# Designing a minibinder against Neiella acyloxyacyl hydrolase

The starting design is a 73-residue minibinder with three helices and an arginine-rich end. It has no reliably predicted placement on its target, acyloxyacyl hydrolase from Neiella (possibly one domain of it).

Target: MKVAKLLLAGLMALSTTAVASEVDSEAQQHRLGFGIGVWEAMEQMDIYYVQGAYEFAEYEPLWGIRPTVIGMVSEDGEYYAAGGWLKEFTISERWDWGFGNVVGYHSDTDHLGHHLEFYSRIFANYDIQEDAFLRLEFGHLSNASIGDRNPGTETLTLTYNWRI

Starting design: MTRSERRRSVFERLLRLFLRFVEENPDISPEEIAIGLIALLYLYYQMMSDDDGGGHRRRRRRRRRKKARRRRR

Folding the sequences together gives this model.
Amino acid sequence: MKVAKLLLAGLMALSTTAVASEVDSEAQQHRLGFGIGVWEAMEQMDIYYVQGAYEFAEYEPLWGIRPTVIGMVSEDGEYYAAGGWLKEFTISERWDWGFGNVVGYHSDTDHLGHHLEFYSRIFANYDIQEDAFLRLEFGHLSNASIGDRNPGTETLTLTYNWRI
Amino acid sequence: MTRSERRRSVFERLLRLFLRFVEENPDISPEEIAIGLIALLYLYYQMMSDDDGGGHRRRRRRRRRKKARRRRR
Repeated sequence: MKVAKLLLAGLMALSTTAVASEVDSEAQQHRLGFGIGVWEAMEQMDIYYVQGAYEFAEYEPLWGIRPTVIGMVSEDGEYYAAGGWLKEFTISERWDWGFGNVVGYHSDTDHLGHHLEFYSRIFANYDIQEDAFLRLEFGHLSNASIGDRNPGTETLTLTYNWRI
Repeated sequence: MTRSERRRSVFERLLRLFLRFVEENPDISPEEIAIGLIALLYLYYQMMSDDDGGGHRRRRRRRRRKKARRRRR
């Protein structure tokens, strides 16, 4: 495992400044998301998958990150289940962006080289209703060279998310 | 054309979009700009450090459903 990934995550957390969102009712809401996307997004975009995710309320002691669980199932029956965090930033009244990292289990070592895979993502959210938003997400699955092979893959995903 | 060239091209587009976003939103703090750049660089580093996946792509394009069938045969 590369120390640089831990240092970068730490730097991102330390570089977060006070954003006027700590008293927002959205900060205390959870989200349930479902969507569709592709794996191999930088190639042929030829492996369709569905994503489900649950995002918890912002956890103030850690700079307002949201604990997160994600599940993915591809059309070929490959799956990924993981937990971790995300951090979001307000762009405007309707737009947010963010990034996150999760770690978890991937079912097919022939595809990705190891059962343990890290999923790193960057995304933009667009509010469509008071209690719902769309997300366009670009992500990367990697075993961080823990496996003998680390082929990796990129994702492009569109989700619909409900605030609860 | 190569995987690395595509990844570099996508990163350049993402970076340009981010910088345009910063330019159009003058209220963004320097800290938020730095975090966004670090997030983009982190993602780029991960994408560029992976192994070559060329053979896997060829198998996937040719036989999308074969992998599941192979496990059952």

Every structure here is computed, and every outcome comes from comparing modelled interfaces, with nothing measured. Each mutant is built on the baseline, the best design so far. Substitutions are always in the binder, and the residues they contact belong to the target.

## 1. R3E/E31R/D51E

Q: R3 (helix 1), E31 (helix 2) and D51 (a loop) have no assignable contacts yet. With R3E/E31R/D51E, how would affinity compare?

A: Predicted affinity is lower, so the baseline stays. The mutant also lacks a dependable placement, leaving no contacts to explain the drop.

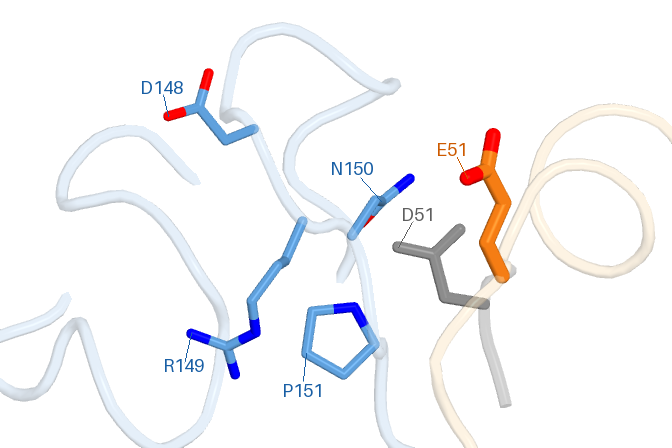
D51E near target D148, R149, N150 and P151, with the old side chain gray, the new one orange and target residues blue. The close-ups each come from a single predicted structure, whose polar contacts are dashed; only those that persist from model to model count as bonds in the text.

## 2. H56R/R59W

Q: H56 and R59 lie in helix 3, with no known partners. What is the expected outcome of H56R/R59W?

A: Probably much improved binding, and this becomes the baseline. The binder now settles onto the target. R56 forms a salt bridge with target E40, packs against E43 and hydrogen-bonds to the backbone of P151 and G152. W59 rests on target I47, D110 and H111. A long cation among acidic residues and a broad ring beside it plausibly anchor the helix, though their shares cannot be separated.

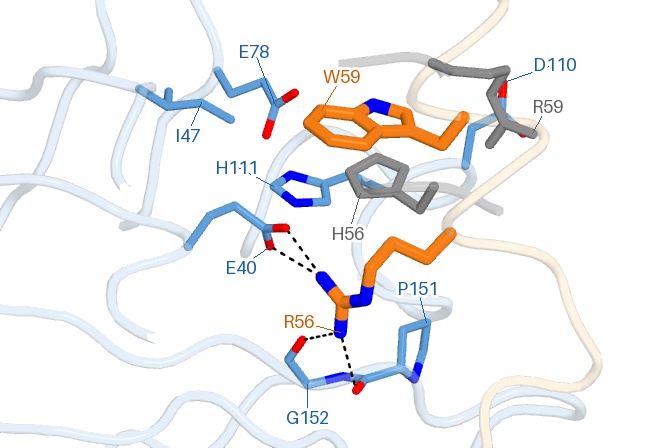
H56R/R59W with target E40, I47, D110, H111, P151 and G152.

## 3. E32Q/R69L

Q: E32 in helix 2 leans on target F89, while R69 in helix 3 has no lasting partner. How does E32Q/R69L alter recognition?

A: Predicted recognition improves, and both substitutions are kept. Q32 still meets F89 and adds hydrogen bonds to target W97 and the T90 backbone. L69 stays free. A neutral amide, able to donate hydrogen bonds, may suit this aromatic patch better than an acid.

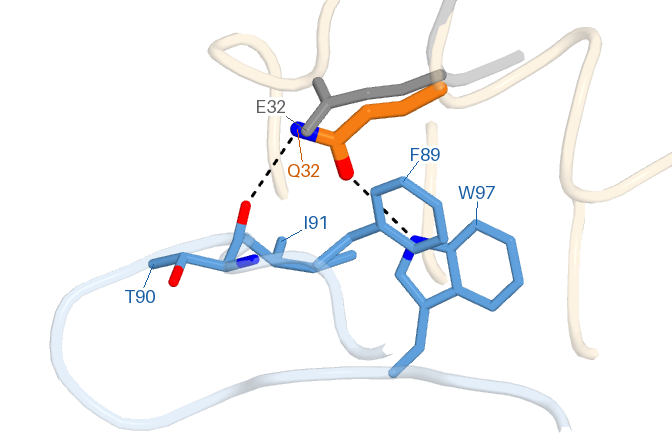
E32Q with target F89, T90, I91 and W97.

## 4. L40Y/D51N/R62K

Q: L40 in helix 2 packs against target I122, D51 bonds backbone to backbone with N150, and R62 in helix 3 pairs with D110. Would L40Y/D51N/R62K disrupt binding?

A: No, predicted binding looks undisturbed, and the baseline stays. N51 keeps the backbone bond and K62 the salt bridge, while Y40 leaves I122. The lost packing may be minor, or offset by a new bond from the binder's D52 backbone to target R149.

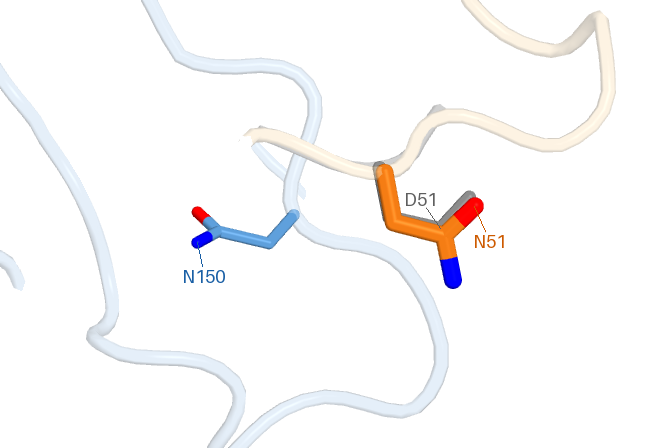
D51N beside target N150, with the old binder laid onto the new pose.

## 5. R6N/F21Y/Q46R/R60N

Q: In helix 1, R6 engages target M42 and E43, and F21 touches I91 and W95. The backbone of Q46 (helix 2) bonds to target H140, and R60 (helix 3) binds E40, Q44 and D46. Is R6N/F21Y/Q46R/R60N an upgrade?

A: No, a large predicted downgrade, and it is dropped. The binder no longer has a trustworthy placement. Removing arginines from an acidic surface is a likely contributor, although no substitution is isolated.

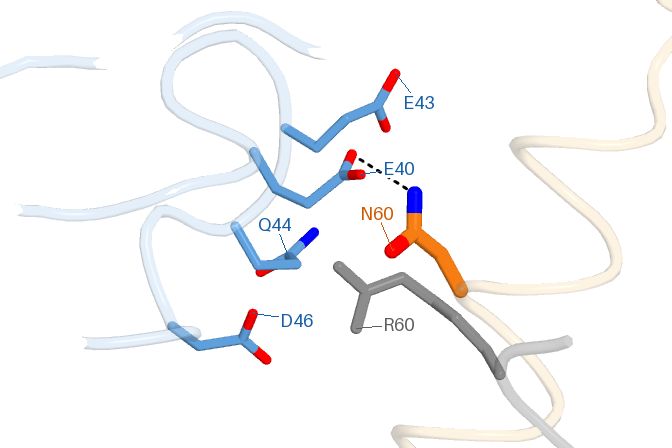
R60N with target E40, E43, Q44 and D46.

## 6. F21L/L43V/M47W

Q: F21 touches target I91 and W95. In helix 2, L43 lies on target S120 and F138, and M47 on F138, H140 and E154. Quick check on F21L/L43V/M47W: gain, loss or wash?

A: A predicted loss, so the baseline stays. L21 and V43 lose their partners. W47 still covers F138 and H140 and hydrogen-bonds to E154, but the binder's V10, L14 and L40 come away. Thinner hydrophobic packing on the target's strands is the likely cost.

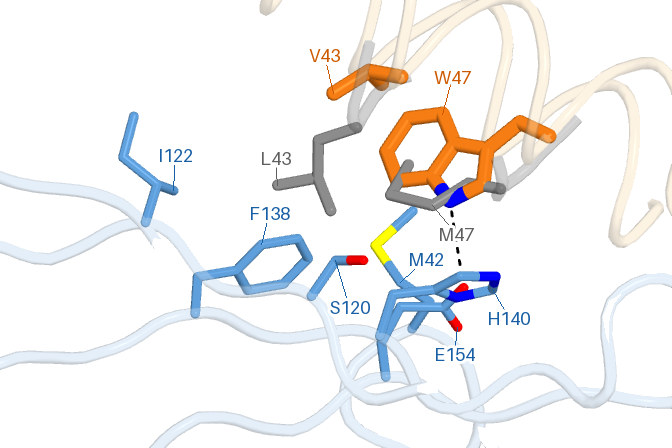
M47W/L43V with target M42, S120, I122, F138, H140 and E154.

## 7. F18L/F21V/D51N

Q: F18 in helix 1 makes no regular contact, F21 touches target I91 and W95, and D51 bonds to the N150 backbone. With F18L/F21V/D51N, how would affinity compare?

A: Predicted affinity is much higher, giving a new baseline. L18 stays free, V21 touches only I91, and N51 keeps its backbone bond. Elsewhere, the binder's Q32 settles against target W97 and R3 reaches the G152 backbone. These small shifts do not explain so large a gain, and D51N also appeared in neutral mutant 4.

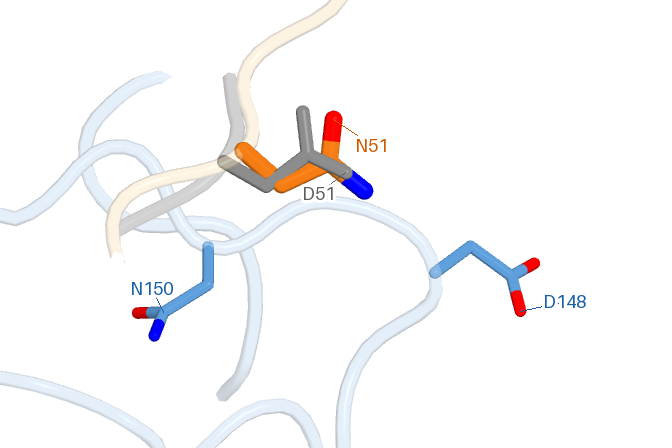
D51N near target D148 and N150, with the old binder laid onto the new pose.

## 8. M47Y/R56E

Q: M47 lies on target F138, H140 and E154, while R56 binds E40 and the backbone of P151 and G152. What is the expected outcome of M47Y/R56E?

A: Probably greatly diminished binding, and the mutant is discarded. E56 gives up those bonds and puts negative charge beside target E40 and E43. Y47 keeps H140 and E154 but trades F138 for M42. Repulsion is the most natural explanation, though the tyrosine may contribute.

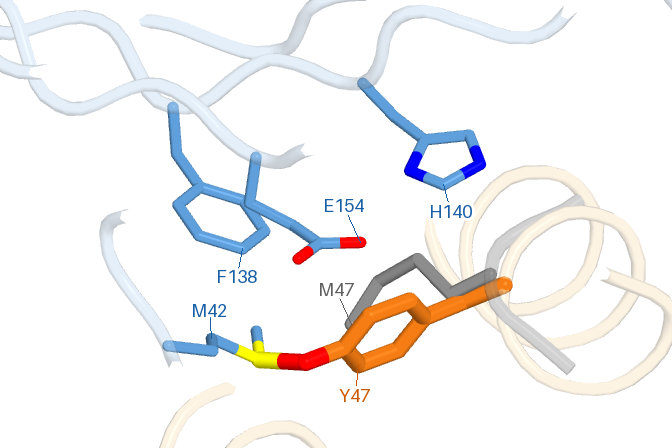
M47Y with target M42, F138, H140 and E154.

## 9. R6A/A39F/Q46N/W59S

Q: R6 holds target M42 and E43, A39 in helix 2 touches F99, Q46 bonds to H140, and W59 covers I47, D110 and H111. How does R6A/A39F/Q46N/W59S alter recognition?

A: Predicted recognition worsens sharply, so the baseline stays. A6 only grazes M42, S59 retains just H111, and the binder's R60 loses target E40 and Q44. N46 keeps its backbone bond, and F39 extends to target R121 and I122. That extra packing apparently cannot make up for shrinking positions 6 and 59.

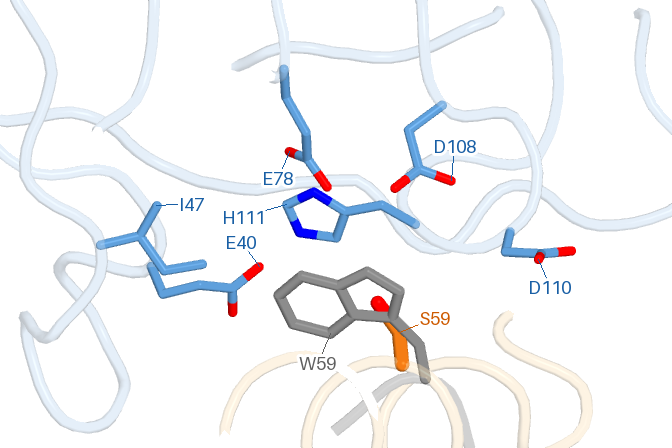
W59S with target E40, I47, E78, D108, D110 and H111.

## 10. N51M/R62K

Q: N51 bonds to the backbone of target N150, and R62 pairs with D110. Would N51M/R62K disrupt binding?

A: No, predicted binding is about the same, and the baseline stays. Both interactions survive. This makes chemical sense, since methionine offers the same backbone and lysine the same charge.

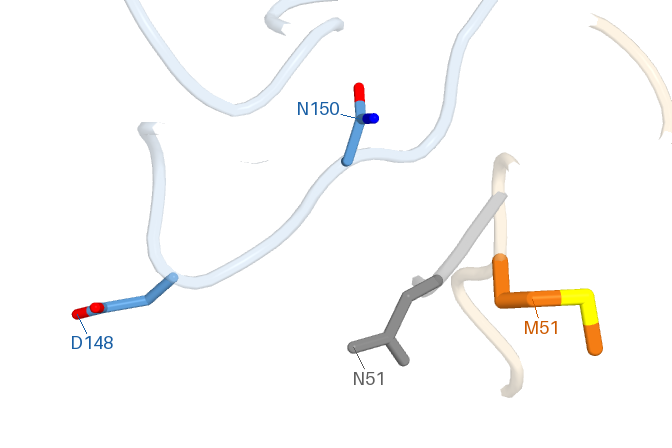
N51M near target D148 and N150.

## 11. R62Y/R63W

Q: R62 pairs with target D110. Its neighbour R63 forms salt bridges with target D46, E75 and D76 and packs against I47. Is R62Y/R63W an upgrade?

A: No, a large predicted downgrade, and it is not kept. Y62 finds no stable partner. W63 lies on target I47, D110 and H111, the surface that W59 covers in the baseline. Although the binder's R64 picks up target E40 and Q44, the rings probably cannot replace the lost charge pairing.

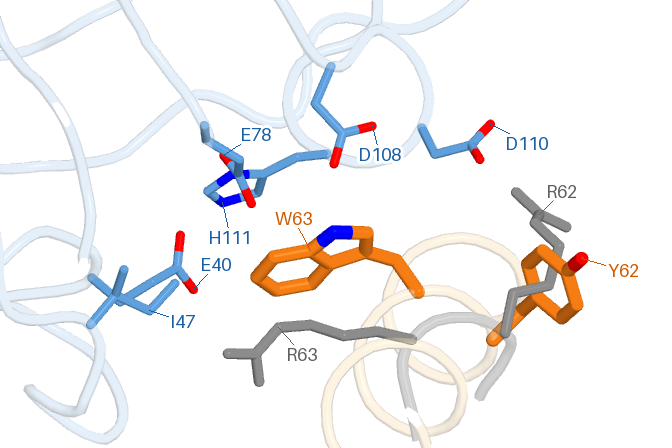
R62Y/R63W with target E40, I47, D110 and H111, with the old binder laid onto the new pose.

## 12. R7Y/G36A/L40I/D50S

Q: R7 in helix 1 pairs with target E154. In helix 2, G36 grazes target W97 and L40 touches I122. Loop residue D50 rests on target P151, close to acidic E154. Is R7Y/G36A/L40I/D50S a gain, loss or wash?

A: A predicted gain, and all four are carried forward. Y7 packs against M42 and E154 and hydrogen-bonds to the latter. A36 and the binder's I35 now rest on W97, while I40 only brushes I122. S50 bonds to the P151 backbone. Fuller packing and relief of repulsion near E154 may both help.

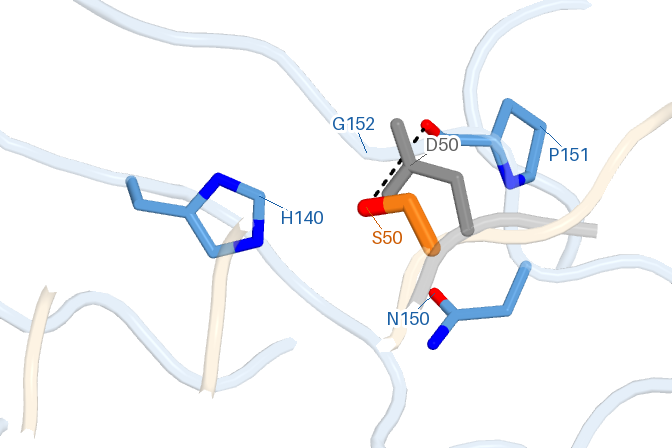
D50S with target H140, N150, P151 and G152.

## 13. I38A/G54P

Q: Neither I38 (helix 2) nor G54 (helix 3) consistently touches the target. With I38A/G54P, how would affinity compare?

A: Predicted affinity is comparable, so the baseline stays. Neither new residue finds a partner, which probably explains the tolerance. The binder's A39 gains target W97, while S50 loses its bond to P151.

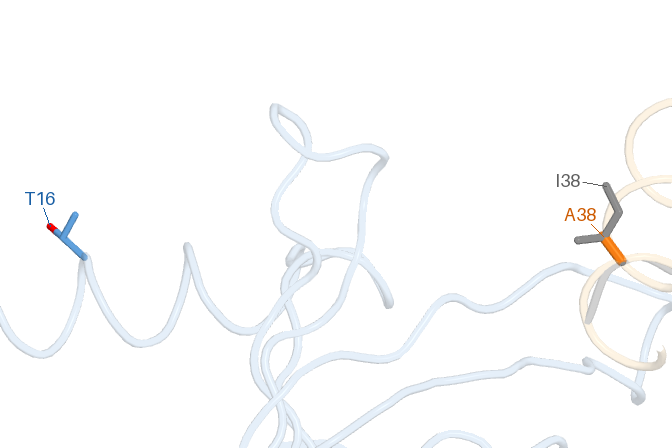
I38A with target T16.

## 14. S50L/N51W/G55Q/R60F

Q: S50 and N51 bond to the backbone of target P151 and N150 respectively. In helix 3, G55 skims target R149, and R60 binds E40, Q44 and D46. What is the expected outcome of S50L/N51W/G55Q/R60F?

A: Probably diminished binding, and the mutant is set aside. L50 packs against target H140 and N150 through G152, W51 keeps the backbone-to-backbone bond, and Q55 bonds to R149. F60 lies on target E40, E43 and M45 without salt bridges, and the binder's Q46 loses its bond to H140. The added packing seems not to repay the polar losses.

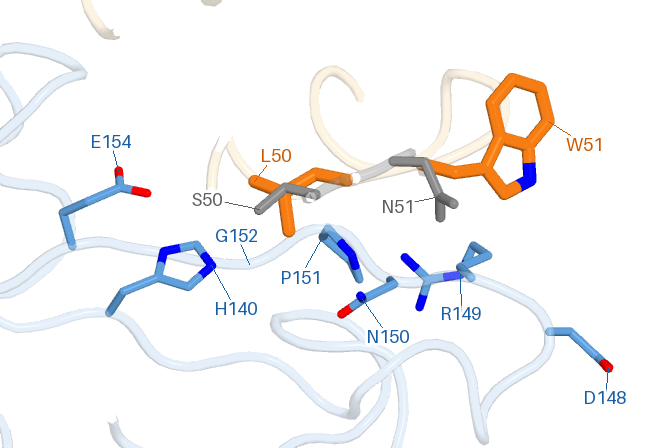
S50L/N51W with target H140, R149, N150, P151 and G152.

## 15. R6I/M47S

Q: R6 holds target M42 and E43, and M47 covers F138, H140 and E154. How does R6I/M47S alter recognition?

A: Predicted recognition worsens, so the baseline stays. I6 hardly reaches M42, and S47 offers only a hydrogen bond to E154. The binder's V10 and L43 leave target F138, though F11 arrives there. Losing the charge at 6 and the nonpolar reach at 47 could each contribute.

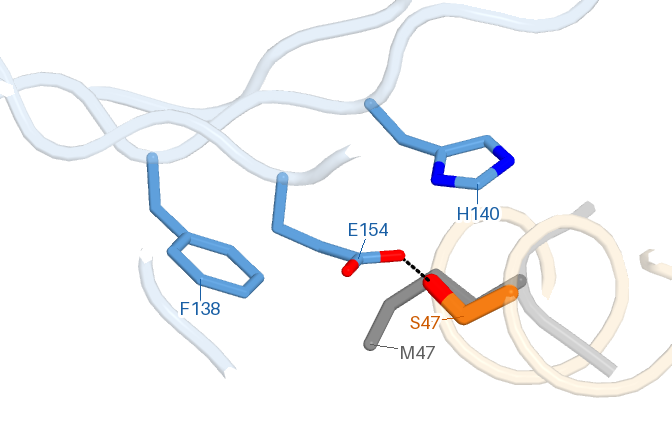
M47S with target F138, H140 and E154.

## 16. R6K/Y7W/L43I/R60Q

Q: R6 engages target M42 and E43, Y7 meets M42 and E154, L43 covers S120, I122 and F138, and R60 binds E40, Q44 and D46. Would R6K/Y7W/L43I/R60Q disrupt binding?

A: Yes, predicted binding is severely disrupted, and the mutant is dropped. K6 keeps only the E43 salt bridge, W7 packs without hydrogen-bonding, and I43 trades I122 for target R121. Q60 retains just a hydrogen bond to E40. Fairly conservative substitutions seem to add up when each sheds a specific interaction.

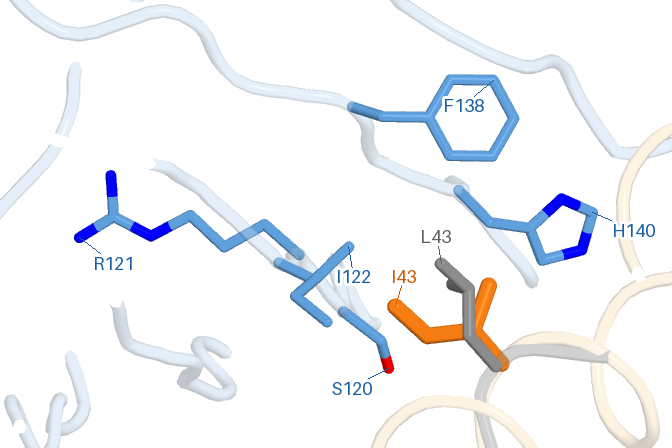
L43I with target S120, R121, I122, F138 and H140.

## 17. S4Q/A68G

Q: S4 (helix 1) and A68 (helix 3) have no persistent target partners. Is S4Q/A68G an upgrade?

A: No, more of a predicted sidegrade, and the baseline stays. Q4 and G68 also remain free, so the interface probably has little use for either position.

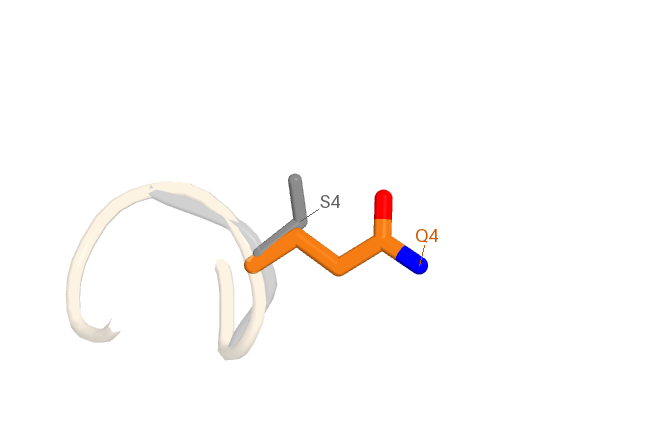
S4Q, with no target residue close enough to be drawn.

## The overall best design

The best design is mutant 12, which also carries the substitutions of mutants 2, 3 and 7. It is predicted to bind far better than the start, with a confidently modelled interface.

Final design: MTRSERYRSVFERLLRLLLRVVEENPDISPEQIAIALIAILYLYYQMMSSNDGGGRRRWRRRRRRKKALRRRR

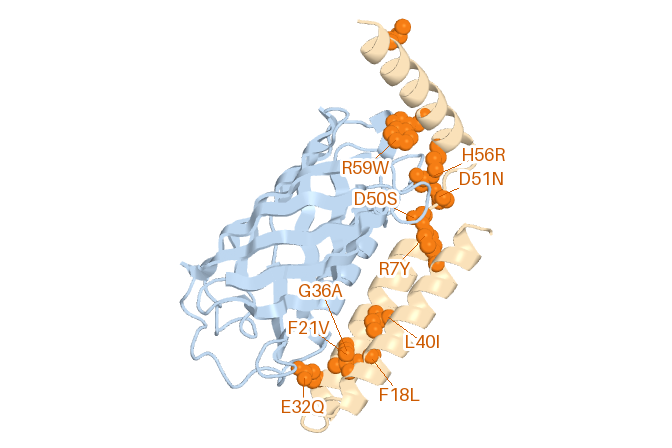
The whole final complex, with the target pale blue, the binder pale orange and side chains that differ from the start as orange spheres.

## What the predictions favor

Substitutions came in groups, so preferences at single positions are inferences.

The target's acidic loops favor binder arginines: R6 at E43, R56 at E40, R60 at E40 and D46, and R63 at D46, E75 and D76. Every mutant that replaces one of these arginines fares worse. Binder position 62 accepts arginine or lysine opposite target D110, and position 59 favors a broad ring such as tryptophan over target I47, D110 and H111.

The target's strands favor well-fitted nonpolar side chains: binder I35, A36 and A39 around W97 and F99, and L43 and M47 around F138. Polar partners complete the fit, with binder Q32 at target T90 and W97, Y7 at E154, and uncharged S50 at P151. Binder position 51 works mainly through its backbone and tolerates asparagine or methionine.

The predictions argue against acid beside target E40 and E43, against trading salt bridges for aromatic bulk, and against replacing binder L43 or M47 with the residues tried here. Changes at binder positions 4, 38, 54 and 68 appear to make little difference.